Designing an antibody Fv against 4-hydroxybenzoyl-CoA thioesterase

The target is 4-hydroxybenzoyl-CoA thioesterase from Planctomycetales: MPHFSTQRRVEFYETDMAGIVHFSNFFRYMEQAEHEFFRSLGLKISGKTAEGIEIGWPRVACQCDYRAPARYEEVITIDVTIIRQTTRSLTMSYVFSRDGKILASGEMTTVCCTMQEGALKAIEIPPSYLDRLPAVDFTGTSNNAP

The starting Fv, numbered sequentially along each chain, with HC and LC marking its heavy and light residues and target residues left unprefixed: VH: QVQLQQSDAELVKPGASVKISCKASGYDFTIFAMHWVKQKPEQGLEWIGYIKPKNGRTKYNEKFKGKATLTADKSSSTAYMQLNSLTSEDSAVYFCKMHVIQYWGQGTTLTVSS VL: DIVMTQSQKFMSTSLGNRVSVTCKASQNVNEFVAWFQQKPGQSPKTLIYSASTRFSGVPDRFTGSGSGTDFTLTINNVQSEDLAEYFCQQDDNSPYTFGGGTKLEIK

Modelled complex:
């Protein structure tokens, strides 16, 4: 079971001349799904520490493997799962499907950071986030994080 | 539809222990933490702690350490709270709750009679 | 522990009116406040989380606002089924503490 699932309709401006989703838009779909996932947990991608310092989740790595085209007007299901968590980062998988057929699969790694006086600094994930996030399956990982 | 079905009301004597159950259905039990909340008339609601069923990790309100023990059985999709060394102060309604913000169980009334 | 204060224990209103329930945190909790409704003899139900986001199935007449330390639940066009007790909870830092509750009566 995925940790979160959402749907979206492919819009005309997202497609090429053949009516097929341009590969780069799958990364935008991943970003949107991540925001929806955090929102469902009562979290925001842009938040604040207890001291009121702004935090964010800049993306540091991403990939997507494409198996079948997604076309204009199709409704895509996007399944999101946290597959790795460190003290400062999350790696999520994204499975794109239509009617049970896998169209693409992606991965994205984000790092919890503060921004103070223009400086970007990685920090430990705050307890308010940790307490709400799904537990990561520890089989096949070396980390024993919460 | 998400449903959290708690065990029946309990009447127990001081000094005893009780184990309250919370059976989850309508979602994957292992995804979210199961929280427990105590409600007394006139004293309101108190957060007891949570358990993450996937890995058994717990977090407790310090006030309830030693009083409450949280466990989960993934095979039956059931969370448990054991309360030890019961006193009249433990008489309350106890709720399980999926995630910190989402769904509540129906509550289990515990009465500790002296 | 963060103290959540609901200064009014009781509020009375008439059908169709607008009522506001307030909650004050003893320190900054950012937007991490939820509101719950509890009708007599029932378990609480989630109305609002993250200060202003309505939970699934909650009518639009319930709105939440505030950040930091001062939070408000507003009920517009009060209906008879809104007779209940309303609790705030901060979920920024454990232990996750609740307000003392506000009972809404309809006269």
């Amino acid at each position: 079971m995925p940790h979160f699932s959402t749907q979206r309709r492919v819009e005309f401006y997202e497609t090429d001349m053949a009516g097929i989703v341009h590969f780069s838009n799958f990364f935008r779909y991943m970003e949107q799904a991540e925001h929806e996932f955090f929102r469902s947990l009562g979290l925001k991608i842009s938040g604040k520490t207890a001291e009121g310092i702004e935090i964010g989740w800049p993306r540091v790595a991403c990939q997507c493997d494409y198996r079948a085209p997604a076309r204009y007007e199709e409704v895509i299901t996007i399944d999101v799962t946290i597959i790795r968590q460190t003290t400062r980062s999350l790696t999520m998988s994204y499975v794109f499907s239509r009617d049970g057929k896998i169209l693409a699969s992606g991965e994205m790694t984000t790092v919890c950071c503060t921004m103070q006086e223009g400086a970007l600094k990685a920090i430990e994930i705050p307890p308010s986030y940790l307490d709400r996030l799904p537990a990561v399956d520890f089989t096949g990982t070396s980390n024993n994080a919460p | 539809q998400v449903q959290l079905q708690q065990s029946d009301a309990e009447l127990v004597k001081p000094g005893a222990s009780v184990k309250i159950s919370c059976k989850a259905s309508g979602y994957d039990f292992t995804i979210f933490a199961m929280h427990w909340v105590k409600q007394k008339p006139e004293q309101g609601l108190e957060w007891i702690g949570y358990i993450k069923p996937k890995n058994g990790r717990t977090k407790y309100n310090e006030k309830f350490k030693g009083k409450a023990t949280l466990t989960a059985d993934k095979s039956s999709s059931t969370a448990y709270m054991q309360l030890n060394s019961l006193t009249s102060e433990d008489s309350a309604v106890y709720f399980c709750k999926m995630h910190v913000i989402q769904y509540w169980g129906q509550g289990t009334t515990l009465t500790v009679s002296s | 522990d963060i103290v959540m204060t609901q200064s009014q224990k009781f509020m009375s209103t008439s059908l169709g009116n607008r009522v506001s329930v307030t909650c004050k945190a003893s320190q900054n909790v950012n937007e991490f406040v939820a509101w719950f409704q509890q009708k007599p003899g029932q378990s609480p139900k989630t109305l609002i989380y993250s200060a202003s986001t309505r939970f699934s199935g909650v009518p639009d007449r319930f709105t939440g606002s505030g950040s930091g330390t001062d939070f408000t639940l507003t009920i517009n066009n009060v209906q008879s089924e809104d007779l209940a007790e309303y609790f705030c909870q901060q979920d920024d830092n454990s232990p996750y503490t609740f307000g003392g509750g506000t009972k809404l009566e309809i006269k």

Every structure here is modeled, and every verdict on binding is a prediction rather than a measurement.

Problem: Is HC Asp28Thr + LC Tyr96Ile bad news for binding?

Solution: Yes, predicted binding suffers, so the starting design remains the incumbent. In CDR-L3, LC Tyr96 packs against Asp131 and hydrogen bonds to it; isoleucine has no hydroxyl and makes no steady contact. HC Thr28, in CDR-H1, still rests on Met1. Either mutation could be responsible.

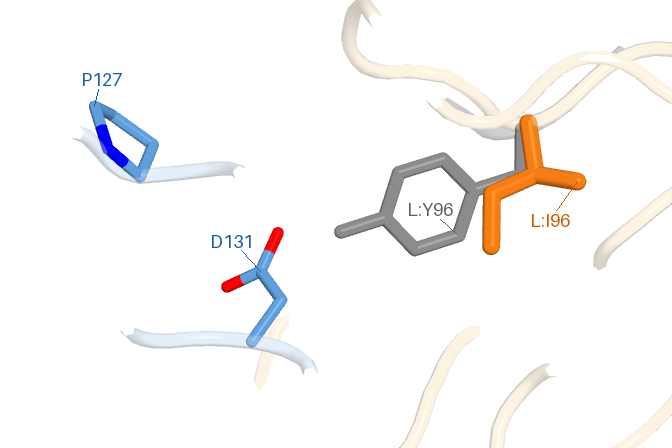
LC Tyr96Ile near Pro127 and Asp131, with the old side chain gray, the new one orange and target residues blue. In every panel, a dashed line is a polar contact in that particular model; the text counts only contacts that most of the models share.

Problem: A quick check on LC Glu31Asp: gain, loss, or wash?

Solution: A predicted wash, and the incumbent stays. The CDR-L1 glutamate only grazes Lys44, whereas the shorter aspartate forms a salt bridge with it. HC Arg57 meanwhile loses Pro146. A new charge pair need not pay, perhaps because both partners must shed water.

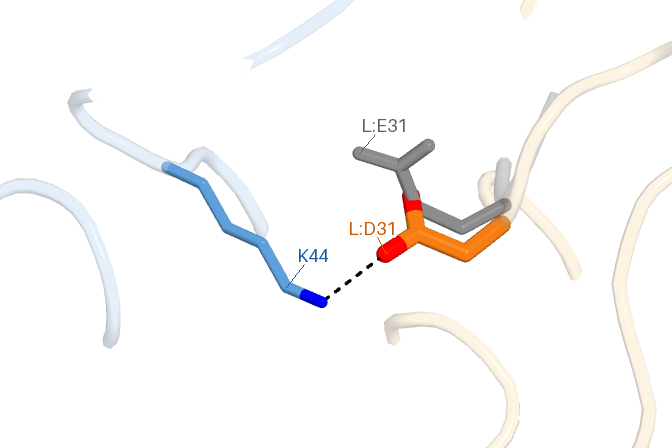
LC Glu31Asp beside Lys44.

Problem: Say we engineer HC Tyr50Ile + HC Lys59Asp into the binder. Gain, loss, or no real change?

Solution: A large predicted loss. Both CDR-H2 residues hold Asp131 in the incumbent, the tyrosine by packing and a hydrogen bond, the lysine by packing and a salt bridge. The variant cannot be placed reliably on the target. Removing a donor while bringing acid toward acid is a plausible cause.

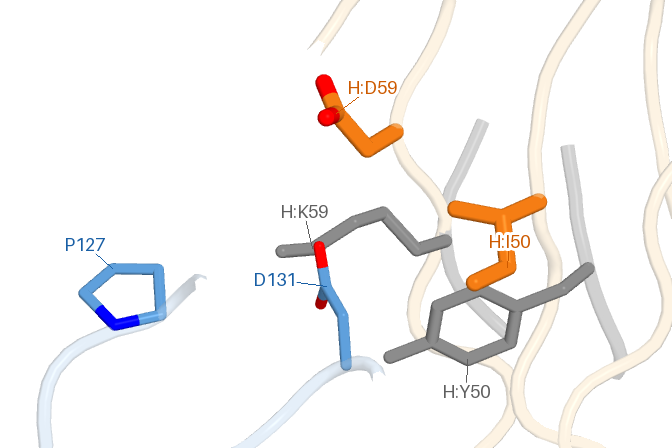
HC Tyr50Ile + HC Lys59Asp with Pro127 and Asp131.

Problem: How does predicted affinity respond to HC Asp28Glu + HC Asn55Tyr + LC Glu31Asp + LC Tyr49Ile?

Solution: It falls. HC Tyr55, in CDR-H2, gains a hydrogen bond to Asp137, LC Asp31 pairs with Lys44, and HC Glu28 keeps Met1. However, the framework residue LC Tyr49 gives up its packing on Gly42, and HC Lys54 loses Asp137. The new polar contacts evidently do not compensate, and the variant is dropped.

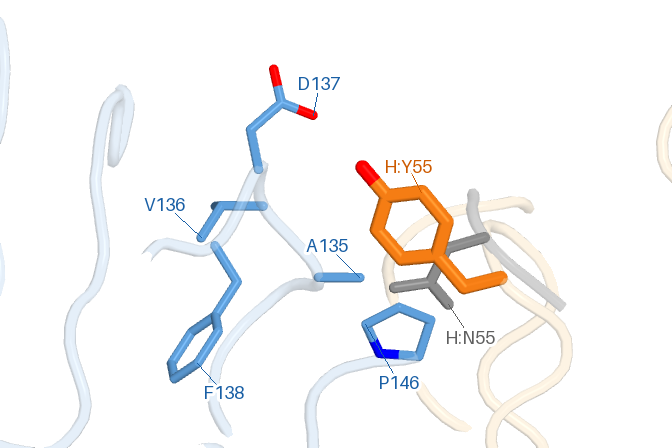
HC Asn55Tyr beside Ala135, Val136 and Asp137.

Problem: Does HC Asp28Asn + HC Asn55Phe + LC Asp92Tyr + LC Asn93Leu spell trouble for binding?

Solution: No, predicted binding rises, and this becomes the incumbent. HC Phe55 lies across Ala135, Val136 and Asp137, a loop the asparagine hardly reached. In CDR-L3, LC Tyr92 packs on Ala50 and Ser128 and hydrogen bonds to the Ala50 backbone, while LC Leu93 finds Pro127. HC Asn28 retains Met1, and HC Ile31 and HC Arg57 gain hydrogen bonds to the target backbone. Larger, less polar side chains probably help by covering unused surface, though no single mutation can claim the gain.

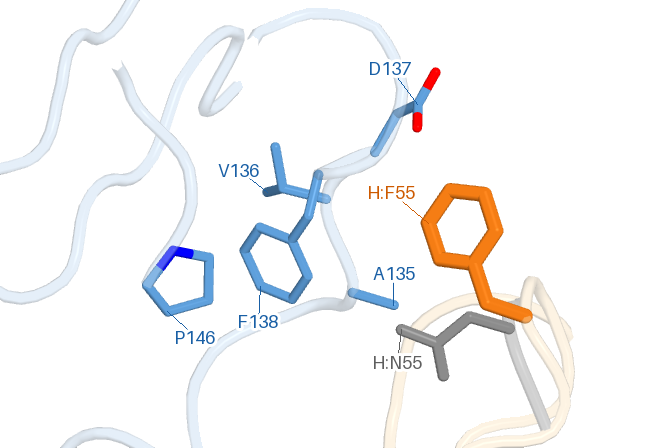
HC Asn55Phe beside Ala135, Val136 and Asp137.

Problem: Is HC Ile31Val + LC Glu31Asp a gain, a loss, or a wash?

Solution: A predicted gain, and both are carried forward. HC Val31, in CDR-H1, is one carbon smaller yet keeps the packing on His3 and Pro134 and the backbone hydrogen bond with Ala135. LC Asp31 again bridges to Lys44. That mutation was neutral alone in the starting design, so the benefit may come from the valine, the pairing or the changed surroundings.

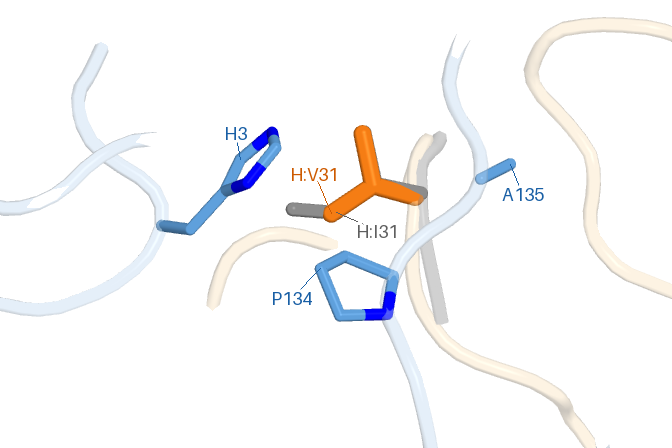
HC Ile31Val with His3, Pro134 and Ala135.

Problem: Suppose we introduce HC Lys54Glu. Does binding gain, lose, or stay put?

Solution: No real change is predicted, and the lysine stays. Either side chain at this CDR-H2 position merely brushes Ala135. Tolerance of a charge reversal suggests that it faces mostly solvent.

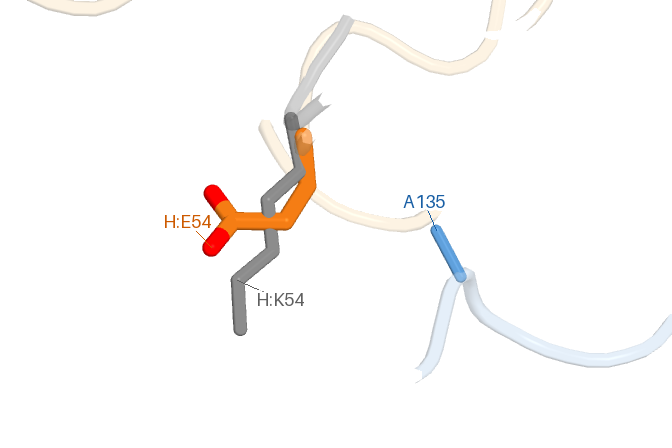
HC Lys54Glu near Ala135.

Problem: Describe the change in predicted affinity from HC Lys54Val + HC Val100Leu + LC Phe32Tyr + LC Tyr92Val.

Solution: Predicted affinity falls. LC Tyr32, in CDR-L1, gains a hydrogen bond to the Lys48 backbone but loses the phenylalanine's packing on Leu43 and Ser128. LC Val92 loses Ser128 and the hydrogen bond to Ala50. In CDR-H3, HC Leu100 keeps Arg132 but leaves Leu41, while HC Val54 stays peripheral. Poorer packing in several places is the likely cost.

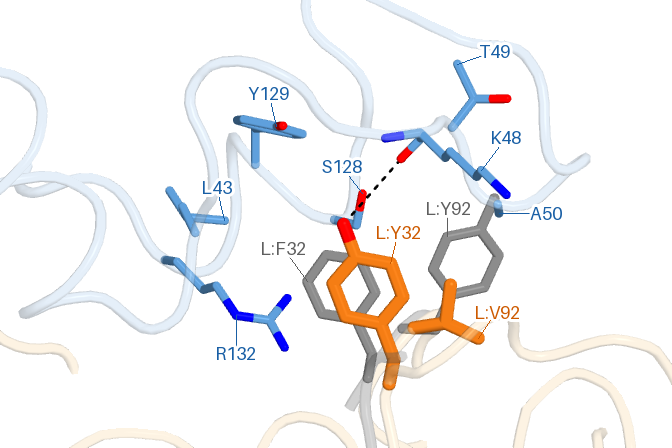
LC Phe32Tyr + LC Tyr92Val with Leu43, Lys48, Ala50, Ser128 and Arg132.

Problem: Is HC Tyr50Glu + LC Phe32Thr + LC Asp91Phe + LC Tyr96Asn bad news?

Solution: Yes, modeled binding suffers. Both tyrosines' contacts with Asp131 vanish, and LC Thr32 no longer reaches Leu43, Ser128 or Arg132. In CDR-L3, LC Phe91 packs on Arg132 but cannot replace the aspartate's salt bridge. Stripping partners from these two neighboring charges on a target helix probably explains the decline.

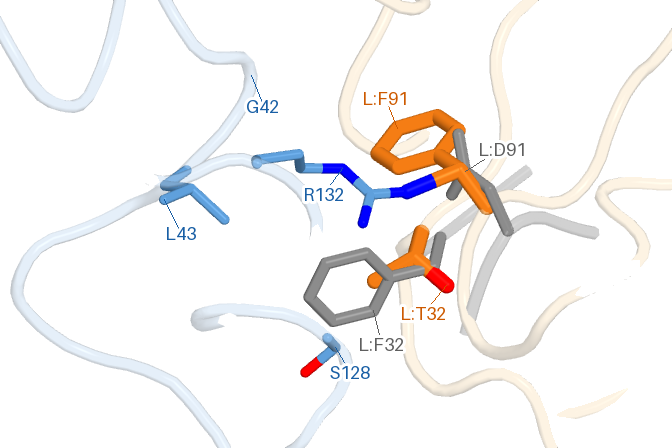
LC Phe32Thr + LC Asp91Phe with Leu43, Ser128 and Arg132.

Problem: Gain, loss, or wash for HC Arg57Glu?

Solution: A wash in the model, so the arginine remains. Its hydrogen bond from CDR-H2 to the Val136 backbone disappears, and glutamate only skims Ala135. HC Lys54 and HC Lys59 pick up packing on Ala135 and Asp131, respectively. The bond seems either minor or easily compensated.

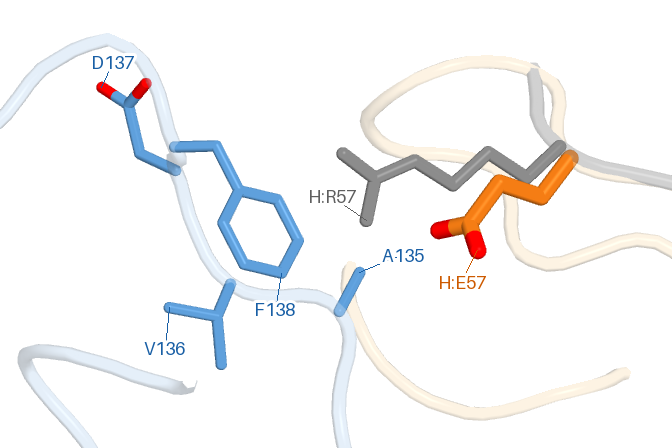
HC Arg57Glu near Ala135, Val136 and Asp137.

Problem: Say we build in HC Val31Phe + HC Arg57Asn + HC Lys59Asn + HC Val100Tyr. Gain, loss, or no real change?

Solution: A predicted loss. HC Asn59, being short and neutral, forfeits the salt bridge to Asp131, and the bulky HC Tyr100 trades Arg132 for Ser40. These are the likelier culprits, since HC Phe31 preserves the valine's contacts and the Val136 bond missing from HC Asn57 has already appeared dispensable.

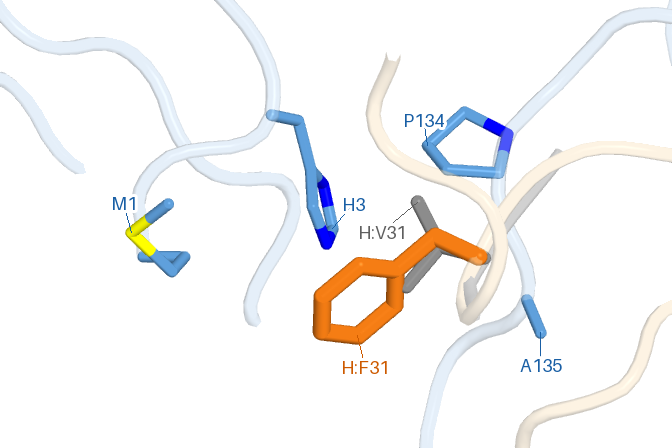
HC Val31Phe with His3, Pro134 and Ala135.

Problem: What happens to predicted affinity with HC Val31Ile + HC Lys54Leu + HC Phe55Asn + LC Asp31Glu?

Solution: It falls. Three of these mutations restore starting residues. HC Asn55 surrenders the ring's packing from Ala135 to Asp137, LC Glu31 loses the Lys44 salt bridge, and HC Ile31 keeps the same contacts. HC Leu54 does pack on Ala135 and Asp137, but apparently cannot offset the reversions.

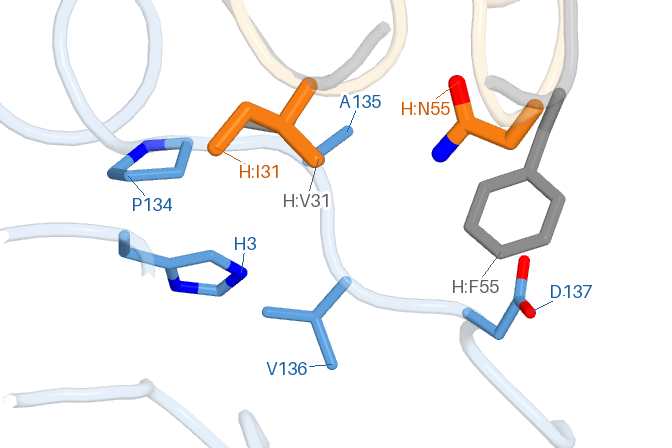
HC Val31Ile + HC Phe55Asn with His3 and the stretch from Pro134 to Asp137.

Problem: Should we expect LC Tyr49Asp + LC Asp91Glu to hurt binding?

Solution: No, the prediction is neutral, and the incumbent stands. LC Glu91 preserves the salt bridge to Arg132, suggesting that charge matters more than length here. LC Tyr49 by now only grazes Arg39, so aspartate has little contact to lose.

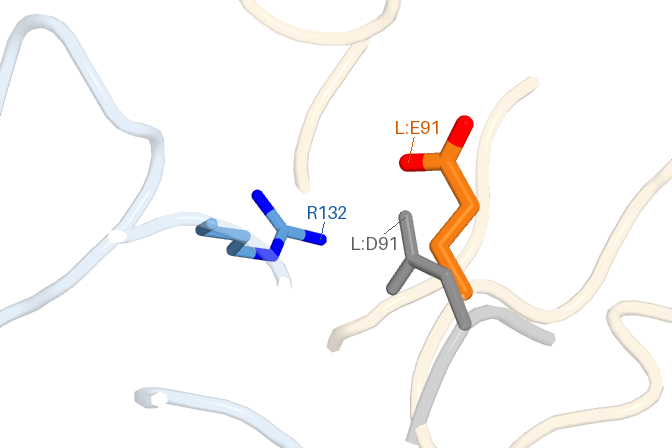
LC Asp91Glu beside Arg132.

Problem: Quickly, HC Asn28Thr: gain, loss, or wash?

Solution: A predicted loss. Asparagine packs on Met1, while threonine makes only glancing contact. Its branch close to the backbone may suit this site poorly. This single mutation also warns against blaming the first variant's decline entirely on LC Tyr96Ile, since that variant carried HC Thr28 too.

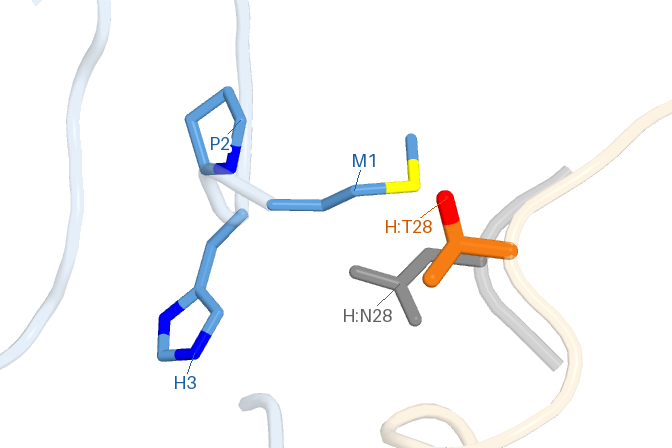
HC Asn28Thr beside Met1, Pro2 and His3.

Problem: Imagine adding HC Phe55Arg + LC Asn28Ser + LC Tyr49His + LC Leu93Ile. Does binding rise, fall, or hold?

Solution: It is predicted to hold, and nothing is adopted. HC Arg55 exchanges ring packing for a hydrogen bond to the Val136 backbone. LC Ser28, in CDR-L1, loses a bond to the Ala50 backbone, LC Ile93 leaves Pro127, and LC His49 has no steady partner. New packing on Ala135 by HC Val31 and HC Lys54 may balance these losses.

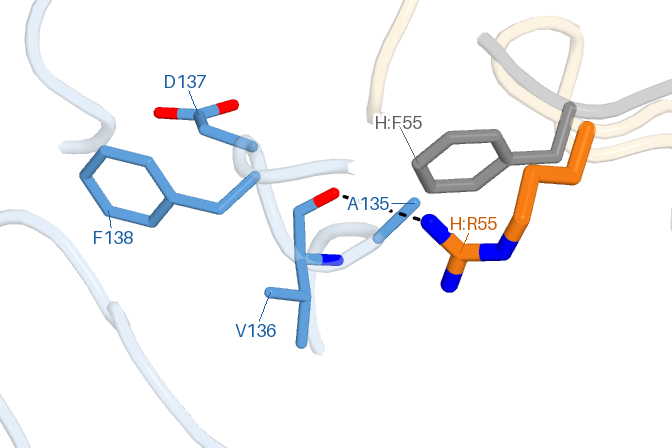
HC Phe55Arg beside Ala135, Val136 and Asp137.

Problem: Describe the effect of LC Ser94Thr on predicted affinity.

Solution: Predicted affinity rises, giving a new incumbent. The CDR-L3 serine has no steady contact, and threonine, with its extra methyl group, only just reaches Asp131. LC Tyr96 actually loses its hydrogen bond and packing there, so the contacts do not explain the gain.

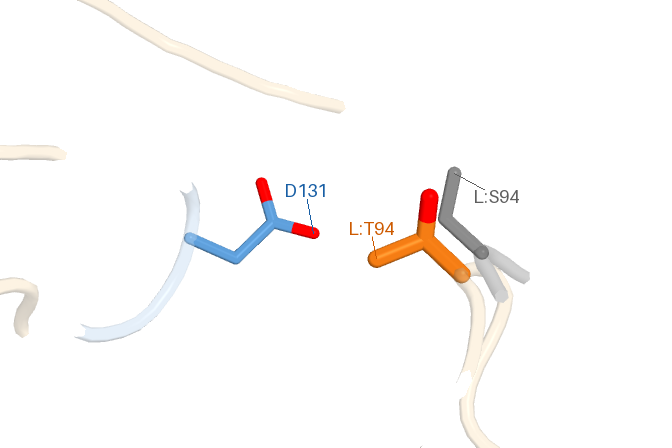
LC Ser94Thr near Asp131.

Problem: Is HC Tyr50Asn + HC Phe55Leu + LC Asp91Gly + LC Tyr96Ile bad news for binding?

Solution: Yes, computed binding suffers. HC Asn50 loses Asp131, and HC Leu55 retains only a light touch on Asp137. LC Gly91 keeps a backbone hydrogen bond to Arg132 but has no side chain for the salt bridge. These losses probably matter more than LC Tyr96Ile, as that tyrosine was already scarcely engaged.

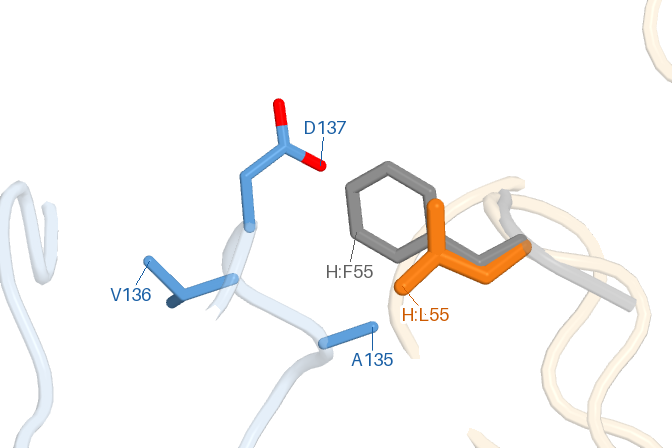
HC Phe55Leu near Ala135, Val136 and Asp137.

The best design carries HC Asp28Asn + HC Ile31Val + HC Asn55Phe + LC Glu31Asp + LC Asp92Tyr + LC Asn93Leu + LC Ser94Thr. It has a confidently modeled interface and is predicted to bind far better than the start.

Its sequence is: VH: QVQLQQSDAELVKPGASVKISCKASGYNFTVFAMHWVKQKPEQGLEWIGYIKPKFGRTKYNEKFKGKATLTADKSSSTAYMQLNSLTSEDSAVYFCKMHVIQYWGQGTTLTVSS VL: DIVMTQSQKFMSTSLGNRVSVTCKASQNVNDFVAWFQQKPGQSPKTLIYSASTRFSGVPDRFTGSGSGTDFTLTINNVQSEDLAEYFCQQDYLTPYTFGGGTKLEIK

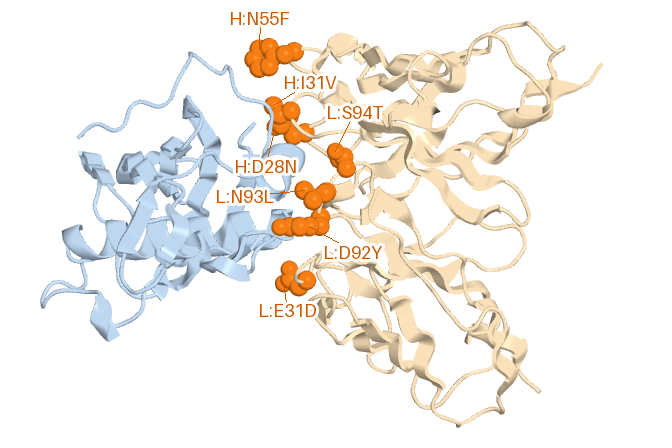
The final complex, target pale blue and binder pale orange, with side chains that differ from the start as orange spheres.

What does this target want? The predictions favor complementary partners for Asp131 and Arg132. Asp131 takes a hydrogen-bonding ring at HC Tyr50 and a positive charge at HC Lys59. Arg132 takes an acid at LC position 91, with packing from LC Phe32 and the compact HC Val100. Nearby, HC Lys52 bonds to the backbone of Leu130 and Leu133, although it is never varied.

Around that center, the predictions favor HC Phe55 along Ala135 to Asp137, LC Tyr92 against Ala50 and Ser128, HC Val31 on Pro134 and LC Asp31 facing Lys44. These arrive in combinations, so their individual worth is uncertain, and arginine at HC position 55 is tolerated in one variant. Single mutations support asparagine over threonine at HC position 28 and threonine over serine at LC position 94, while HC positions 54 and 57 accept a charge reversal.

The predictions argue against shrinking the contacting aromatic rings, enlarging HC Val100, and removing or reversing the charges that meet Asp131 and Arg132.